Engineer: An exposed loop histidine marks this site on CysA, the bacterial sulfate/thiosulfate import ATP-binding protein. Our binder is a 66-residue minibinder.

Target: MKENKIISVEQINFNYGAQPIFQNFSTDFEKGSFTCILGESGSGKSTLLRIINGLIIPQKGLVKIEGEILSKDNLIQKRLEMGYVLQGNSLFPHLTVYQNMIYCLKLLNKSNDFCLEKIQELLPLVGLKEDLLQKFPDEISGGQKQRVGIIRAIAHDPKIVLMDEPFSALDSETRDKLQILVKEIHQKLKTTFVMVTHSKEEAEILGTNILQL

Starting design: SPDTPEQKQRSRELIKELRRLLEAKKDEGPEAVKYLLDIVNSFESYGGTLKQTEILVDHLKDQGVI

In silico complex, binder last:
């Protein structure tokens, strides 16, 4: 029997101290969907991403990834099957562009040859050229940094890509180009994407589904 | 602008804590821990700011190692 849900959040409770964030909250994410979690600051959208990746353990309820309950026993494995695109400048400043891109591949102990071949395959997908690989993050533009972060998030062929406000620090022209790019990457990879945003416009452009918090 | 002495001390504390957490996980994934310790050691030689140190910490948490 084949389930269509890749992520199930089941009846979770979570508070920050006395402040309730989720009470008996449930939602599902379908395999291959691009779900945009829309909400204002403080609505719990980043908290929900962290509950999905296991950084935050809900006080009640559970999370299932591919039908398996997320627990201490499988947490590291499940996180390594996910990719992350973080808000802002999230690259290691002391590592080259290439070293940043292969971070998850190296965590999975992939060979140097495999890493190089994979990155060379992915560079055209994000519109970057090989001459950037030897540069450091402070030598490239904000839009280039985000494209590097996207390669880093997808290089290891994750089942789920999580994005926390990936466009928020960019000028409007760079943002528009990256939104088109992310949409094209999703259509090509058909990987499950979950993105949090406060922008209704981004959610309508990118999402196959919108979850309003 | 350069970090204050207080910010430099905070960076050293964060790096020390990162090493402690990585060492605690050594038996679970020795190759991954070795790779991450190499990243931390090269970062310390680089001499990053507190803000850059906080970015390092966030990376190691987001990929589920600590």
């Amino acid at each position: 029997m084949k389930e269509n849900k890749i992520i199930s959040v089941e009846q979770i409770n979570f508070n920050y101290g006395a402040q309730p964030i989720f009470q008996n909250f449930s939602t599902d994410f379908e395999k291959g969907s691009f779900t945009c979690i829309l909400g204002e600051s403080g609505s719990g959208k980043s908290t929900l991403l962290r509950i999905i990746n296991g950084l935050i353990i809900p006080q009640k309820g559970l999370v299932k990834i591919e039908g398996e309950i997320l627990s201490k026993d499988n947490l590291i494995q499940k996180r390594l099957e996910m990719g992350y695109v973080l808000q802002g400048n999230s690259l290691f400043p002391h590592l080259t562009v290439y070293q940043n891109m292969i971070y998850c591949l190296k965590l999975l102990n992939k060979s140097n040859d495999f890493c190089l071949e994979k990155i060379q395959e992915l560079l055209p997908l994000v519109g970057l050229k090989e001459d950037l690989l030897q540069k450091f993050p402070d030598e490239i533009s904000g839009g280039q940094k985000q494209r590097v972060g996207i390669i880093r998030a997808i290089a290891h062929d994750p089942k789920i890509v999580l994005m926390d406000e990936p466009f928020s620090a960019l000028d409007s022209e760079t943002r528009d180009k990256l939104q088109i790019l992310v949409k094209e990457i999703h259509q090509k990879l058909k990987t499950t994407f979950v993105m949090v945003t406060h922008s209704k416009e981004e959610a309508e452009i990118l999402g196959t589904n919108i979850l309003q918090l | 602008s350069p970090d204050t002495p207080e910010q430099k001390q905070r960076s050293r504390e964060l790096i020390k804590e990162l090493r402690r957490l990585l060492e605690a996980k050594k038996d679970e994934g020795p190759e991954a821990v070795k790779y991450l310790l190499d990243i931390v050691n090269s970062f310390e030689s680089y001499g990053g700011t507190l803000k850059q140190t906080e970015i390092l910490v966030d990376h190691l948490k987001d990929q589920g190692v600590i």

How do they meet?

Analyst: Every structure and outcome here is computed, not measured. Binder helix 2 lies against that histidine, H94, its loop neighbours, and a target helix carrying Y103, K106 and L107. Binder helix 3 crosses target S90 and F92, and the tail reaches target Y84 and R79.

Engineer: Does the binder swap Y46T favour or disfavour binding?

Analyst: It strongly disfavours predicted binding. Y46, on helix 2, rests against target P93 and H94, while the threonine design finds no reliable pose. A short, branched side chain probably cannot replace the ring's broad face.

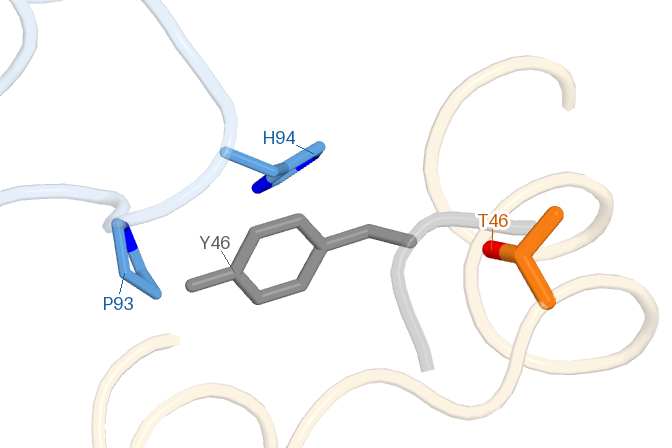
Y46T laid onto the earlier pose, with the old side chain gray, the new one orange, and target P93 and H94 blue. Throughout, dashed lines are the polar contacts of just the one model drawn; the text counts only contacts that most of the models share.

Engineer: True or false: Y46H changes binding very little.

Analyst: False; predicted binding deteriorates sharply, and the binder's placement becomes uncertain. Histidine keeps a ring, but a smaller, more polar one, so aromaticity alone seems insufficient against target P93 and H94.

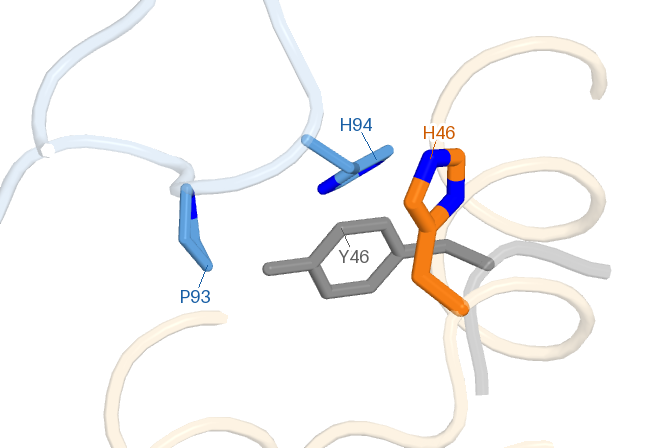
Y46H beside target P93 and H94.

Engineer: Give a verdict on Y35D: tighter, looser or the same?

Analyst: Much looser, as modelled. Y35, on helix 2, covers target Y103, K106 and L107. With aspartate, no convincing complex forms. An acid might look suitable near a lysine, but it likely sacrifices too much nonpolar surface.

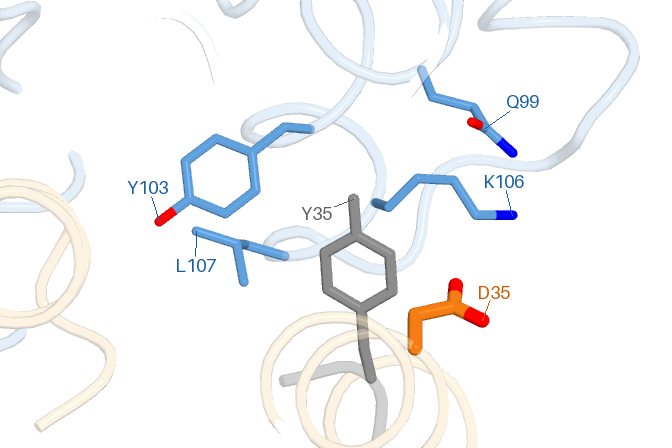
Y35D with target Q99, Y103, K106 and L107.

Engineer: Does Y46M undermine what the incumbent does well?

Analyst: Yes, predicted binding suffers badly, with no dependable pose. Methionine is hydrophobic but flexible. Together with threonine and histidine, this suggests that target P93 and H94 prefer a large, flat partner.

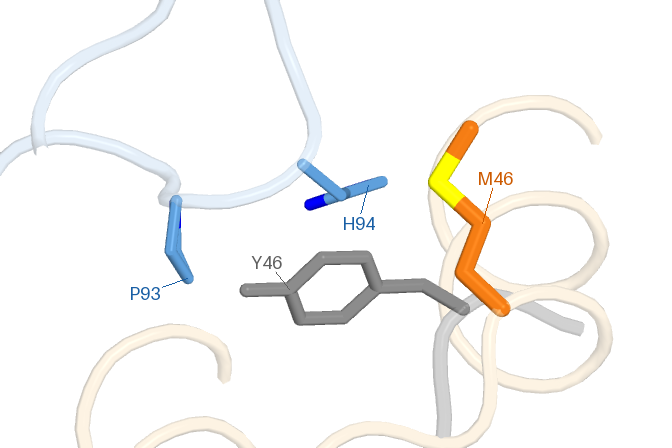
Y46M near target P93 and H94.

Engineer: Could I55A cost the binder some grip?

Analyst: No, the predicted grip stays about as before. This helix 3 position loses its contact with target S90. Binder H59 trades hydrogen bonds to target S90 and R152 for packing on Y103 and R152, and binder F43 gains a backbone hydrogen bond to target H94. These shifts may offset each other. The start remains the incumbent.

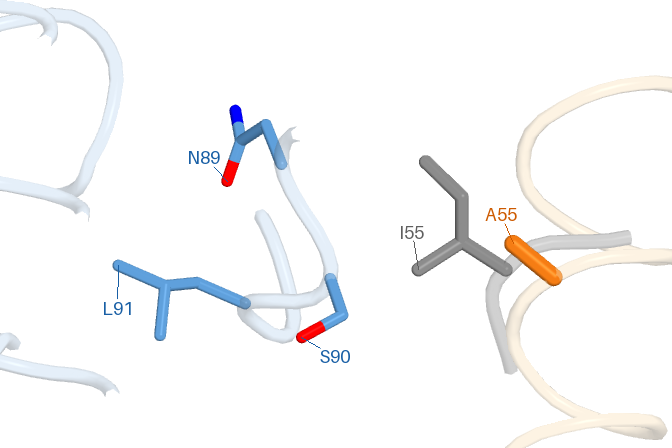
I55A beside target N89, S90 and L91.

Engineer: Characterise the effect of Q63K.

Analyst: Very unfavourable: predicted binding suffers, and the binder cannot be placed reliably. Q63, in the tail, nestles among target Y84, Y103 and C104. That niche probably accepts a neutral amide more readily than a longer, charged side chain.

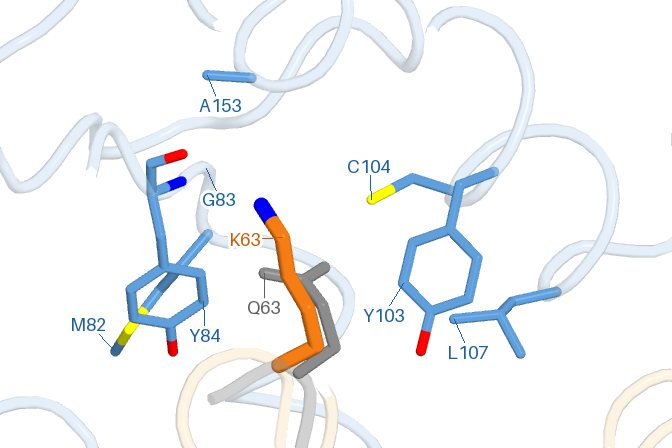
Q63K laid onto the earlier pose, among target residues including Y84, Y103 and C104.

Engineer: Does L60I favour or disfavour binding?

Analyst: It favours predicted binding, and this design becomes the incumbent. Both isomers touch target F92 from helix 3. Elsewhere, binder H59 now leans on target R152, and binder V65 on target I76. The altered branching may seat the helix and tail better.

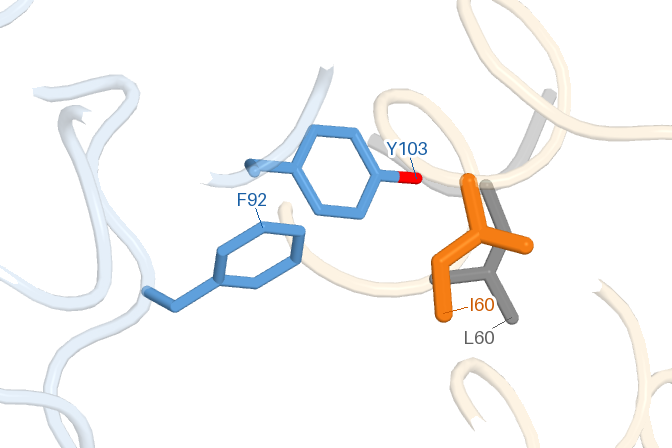
L60I with target F92 and Y103.

Engineer: True or false: V65M changes the new incumbent's binding very little.

Analyst: True, in the prediction. Either residue in this tail position touches target I76, so extra length apparently adds little. Valine stays.

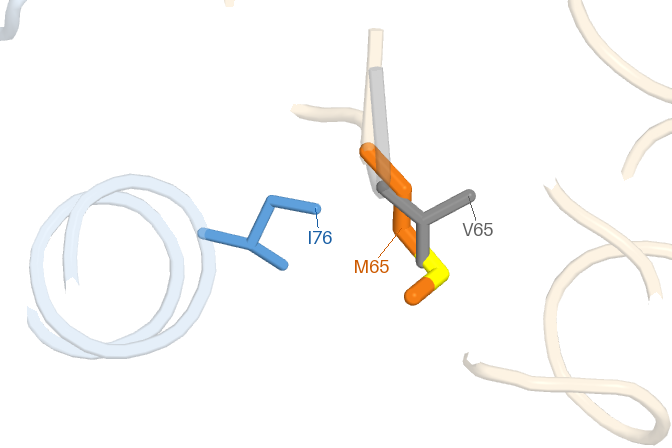
V65M beside target I76.

Engineer: What is the verdict on Y35K/I66W?

Analyst: Far looser predicted binding. K35 still meets target K106 and L107 and adds a hydrogen bond to N109, but loses Y103. Binder I39 also leaves target L95. At the tail's end, W66 keeps isoleucine's backbone hydrogen bond to target R79. Losing the tyrosine ring is a plausible cause, as with Y35D, though tryptophan may share the blame.

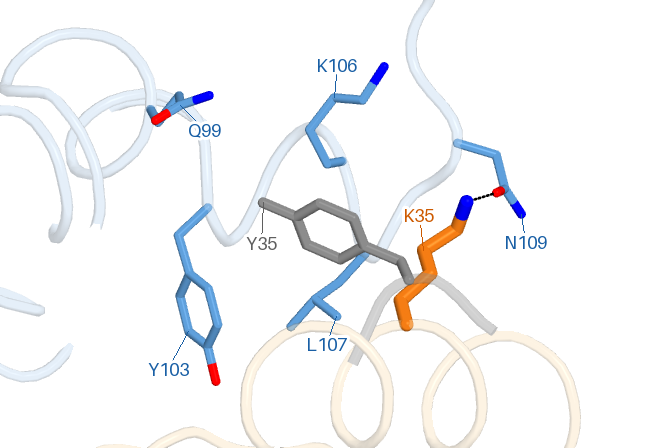
Y35K with target Q99, Y103, K106, L107 and N109.

Engineer: Does L56F/I66H undermine the incumbent?

Analyst: Yes, modelled binding weakens. F56, on helix 3, keeps leucine's contact with target F92 and also reaches H94. H66 still hydrogen-bonds to target R79 and now packs against it and target L55. Binder Q52, however, loses target P93. The added bulk may disturb the fit, but the contacts do not show which swap hurts.

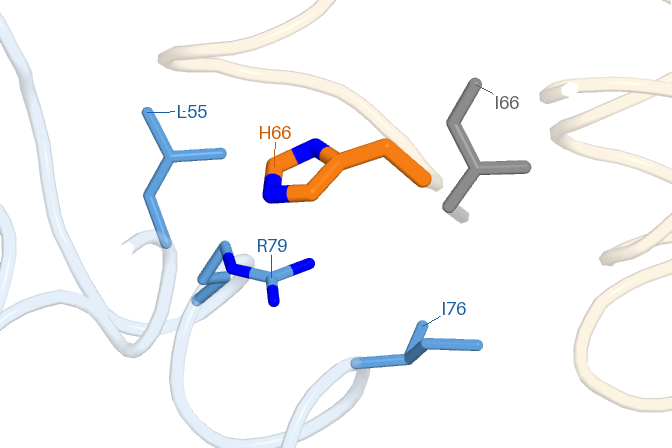
I66H among target L55, I76 and R79.

Engineer: Could F43Q cost some grip?

Analyst: Yes, the predicted grip loosens greatly. F43, on helix 2, covers target P93 and H94. Glutamine stays against H94 and hydrogen-bonds to it but gives up P93, while binder I60 loses target F92. A hydrogen bond seems a poor exchange for ring packing here.

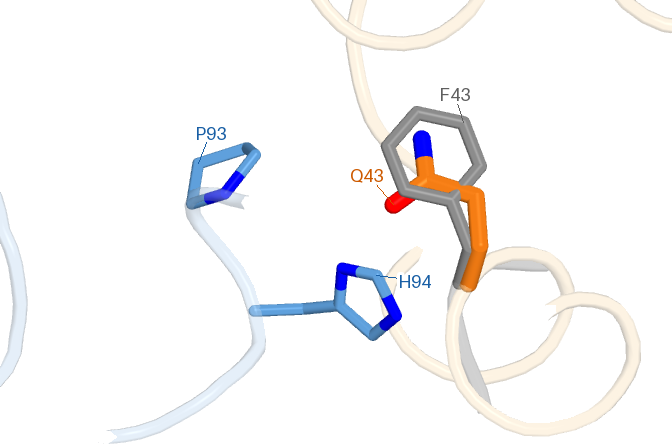
F43Q beside target P93 and H94.

Engineer: How would you characterise H59T?

Analyst: Favourable: predicted binding improves, and the swap joins L60I in the incumbent. H59, on helix 3, touches target F92, Y103 and R152, hydrogen-bonding to the last. Threonine keeps F92 and instead hydrogen-bonds to the backbone of target S90. Binder Q63 also gains a backbone hydrogen bond to target Y103. The smaller residue may let this end of the binder settle closer.

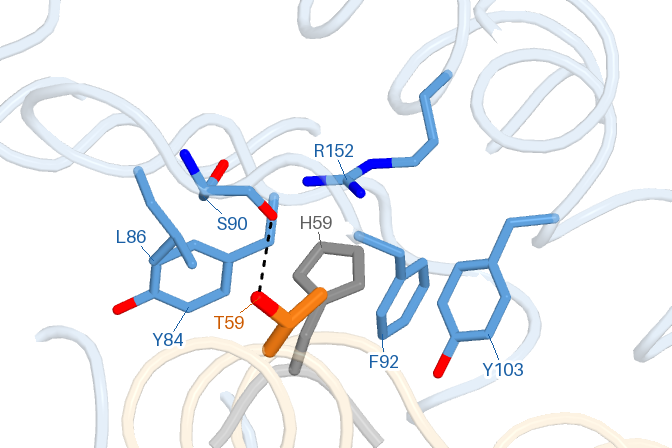
H59T among target residues including S90, F92, Y103 and R152.

Engineer: Comment on whether D62V/I66V favours or disfavours binding.

Analyst: It favours computed binding, and both swaps carry forward. D62, at the end of helix 3, forms a salt bridge with target R50 and lies on Y84 and L86. Valine keeps that packing, probably suiting those nonpolar surfaces better, and its backbone hydrogen-bonds to target N53. Binder D58 takes over the salt bridge. Binder Q63 loses packing on target Y84 but bonds to the backbone of target R79, and position 66 keeps its own backbone bond to R79. Neither swap can be credited alone.

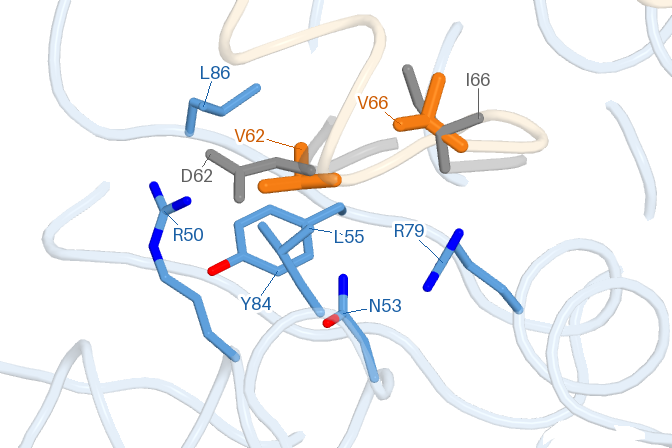
D62V/I66V with target R50, N53, L55, R79, Y84 and L86.

Engineer: True or false: G64E makes little difference.

Analyst: False; predicted binding deteriorates. This tail position keeps its backbone hydrogen bond to target R79, and binder V65 picks up target L80, but binder Q63 loses hydrogen bonds to target Y84 and Y103. Glycine may permit a turn that holds Q63 in place.

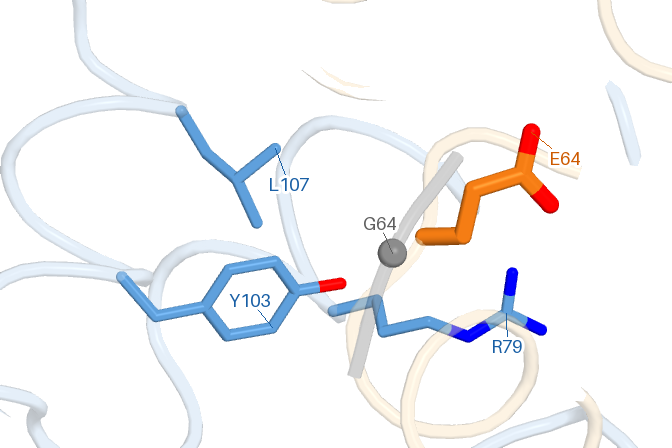
G64E near target R79, Y103 and L107.

Engineer: And S42H/I55K: tighter, looser or the same?

Analyst: About the same predicted binding, so neither swap is kept. On helix 2, H42 replaces serine's hydrogen bond to target H94 with packing. K55 leaves target S90 to hydrogen-bond with the backbone of target Q87. Binder F43 and Q63 lose hydrogen bonds to target H94 and R79, respectively. Gains and losses may cancel.

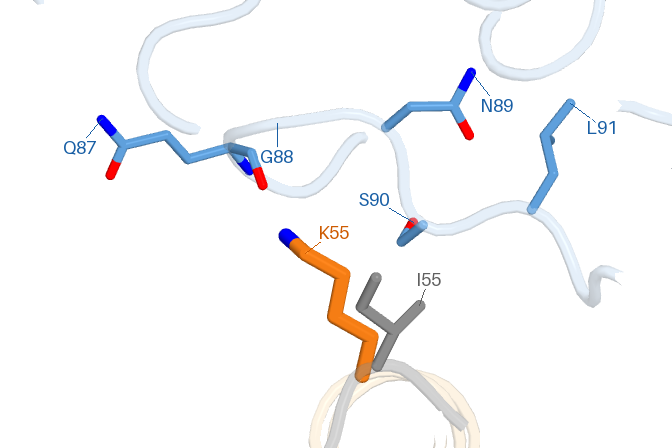
I55K beside target Q87 through L91.

Engineer: Which design is best overall?

Analyst: The one carrying H59T/L60I/D62V/I66V, which is predicted to bind far better than the start, with a confidently modelled interface.

Final design: SPDTPEQKQRSRELIKELRRLLEAKKDEGPEAVKYLLDIVNSFESYGGTLKQTEILVDTIKVQGVV

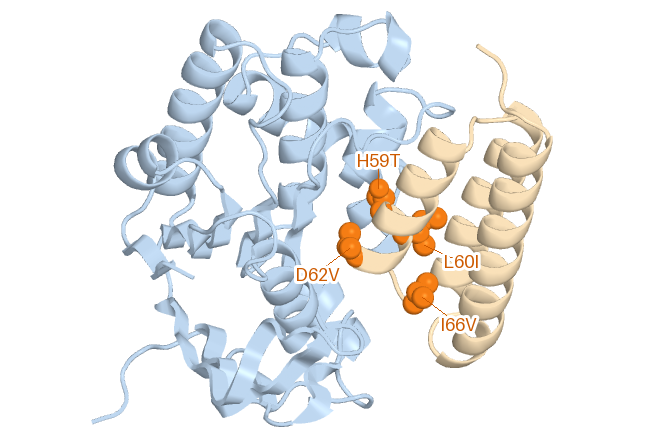
The final complex, with the target pale blue, the binder pale orange and the H59T/L60I/D62V/I66V side chains as orange spheres.

Engineer: What does this target want from a binder?

Analyst: The predictions favour large aromatics on binder helix 2: Y35 against target Y103, K106 and L107, and F43 and Y46 against target P93 and H94. Around target F92, they favour aliphatic I39, L56 and I60 on the binder, plus a small hydrogen-bonding T59. Valines at 62 and 66 do well together, with binder D58 meeting target R50. The tail does best with neutral Q63 and flexible G64, while binder positions 42, 55 and 65 allow some variation. Avoid trading the aromatics for smaller, polar or flexible residues, putting lysine at 63 or glutamate at 64, or adding rings at 56 and 66 together.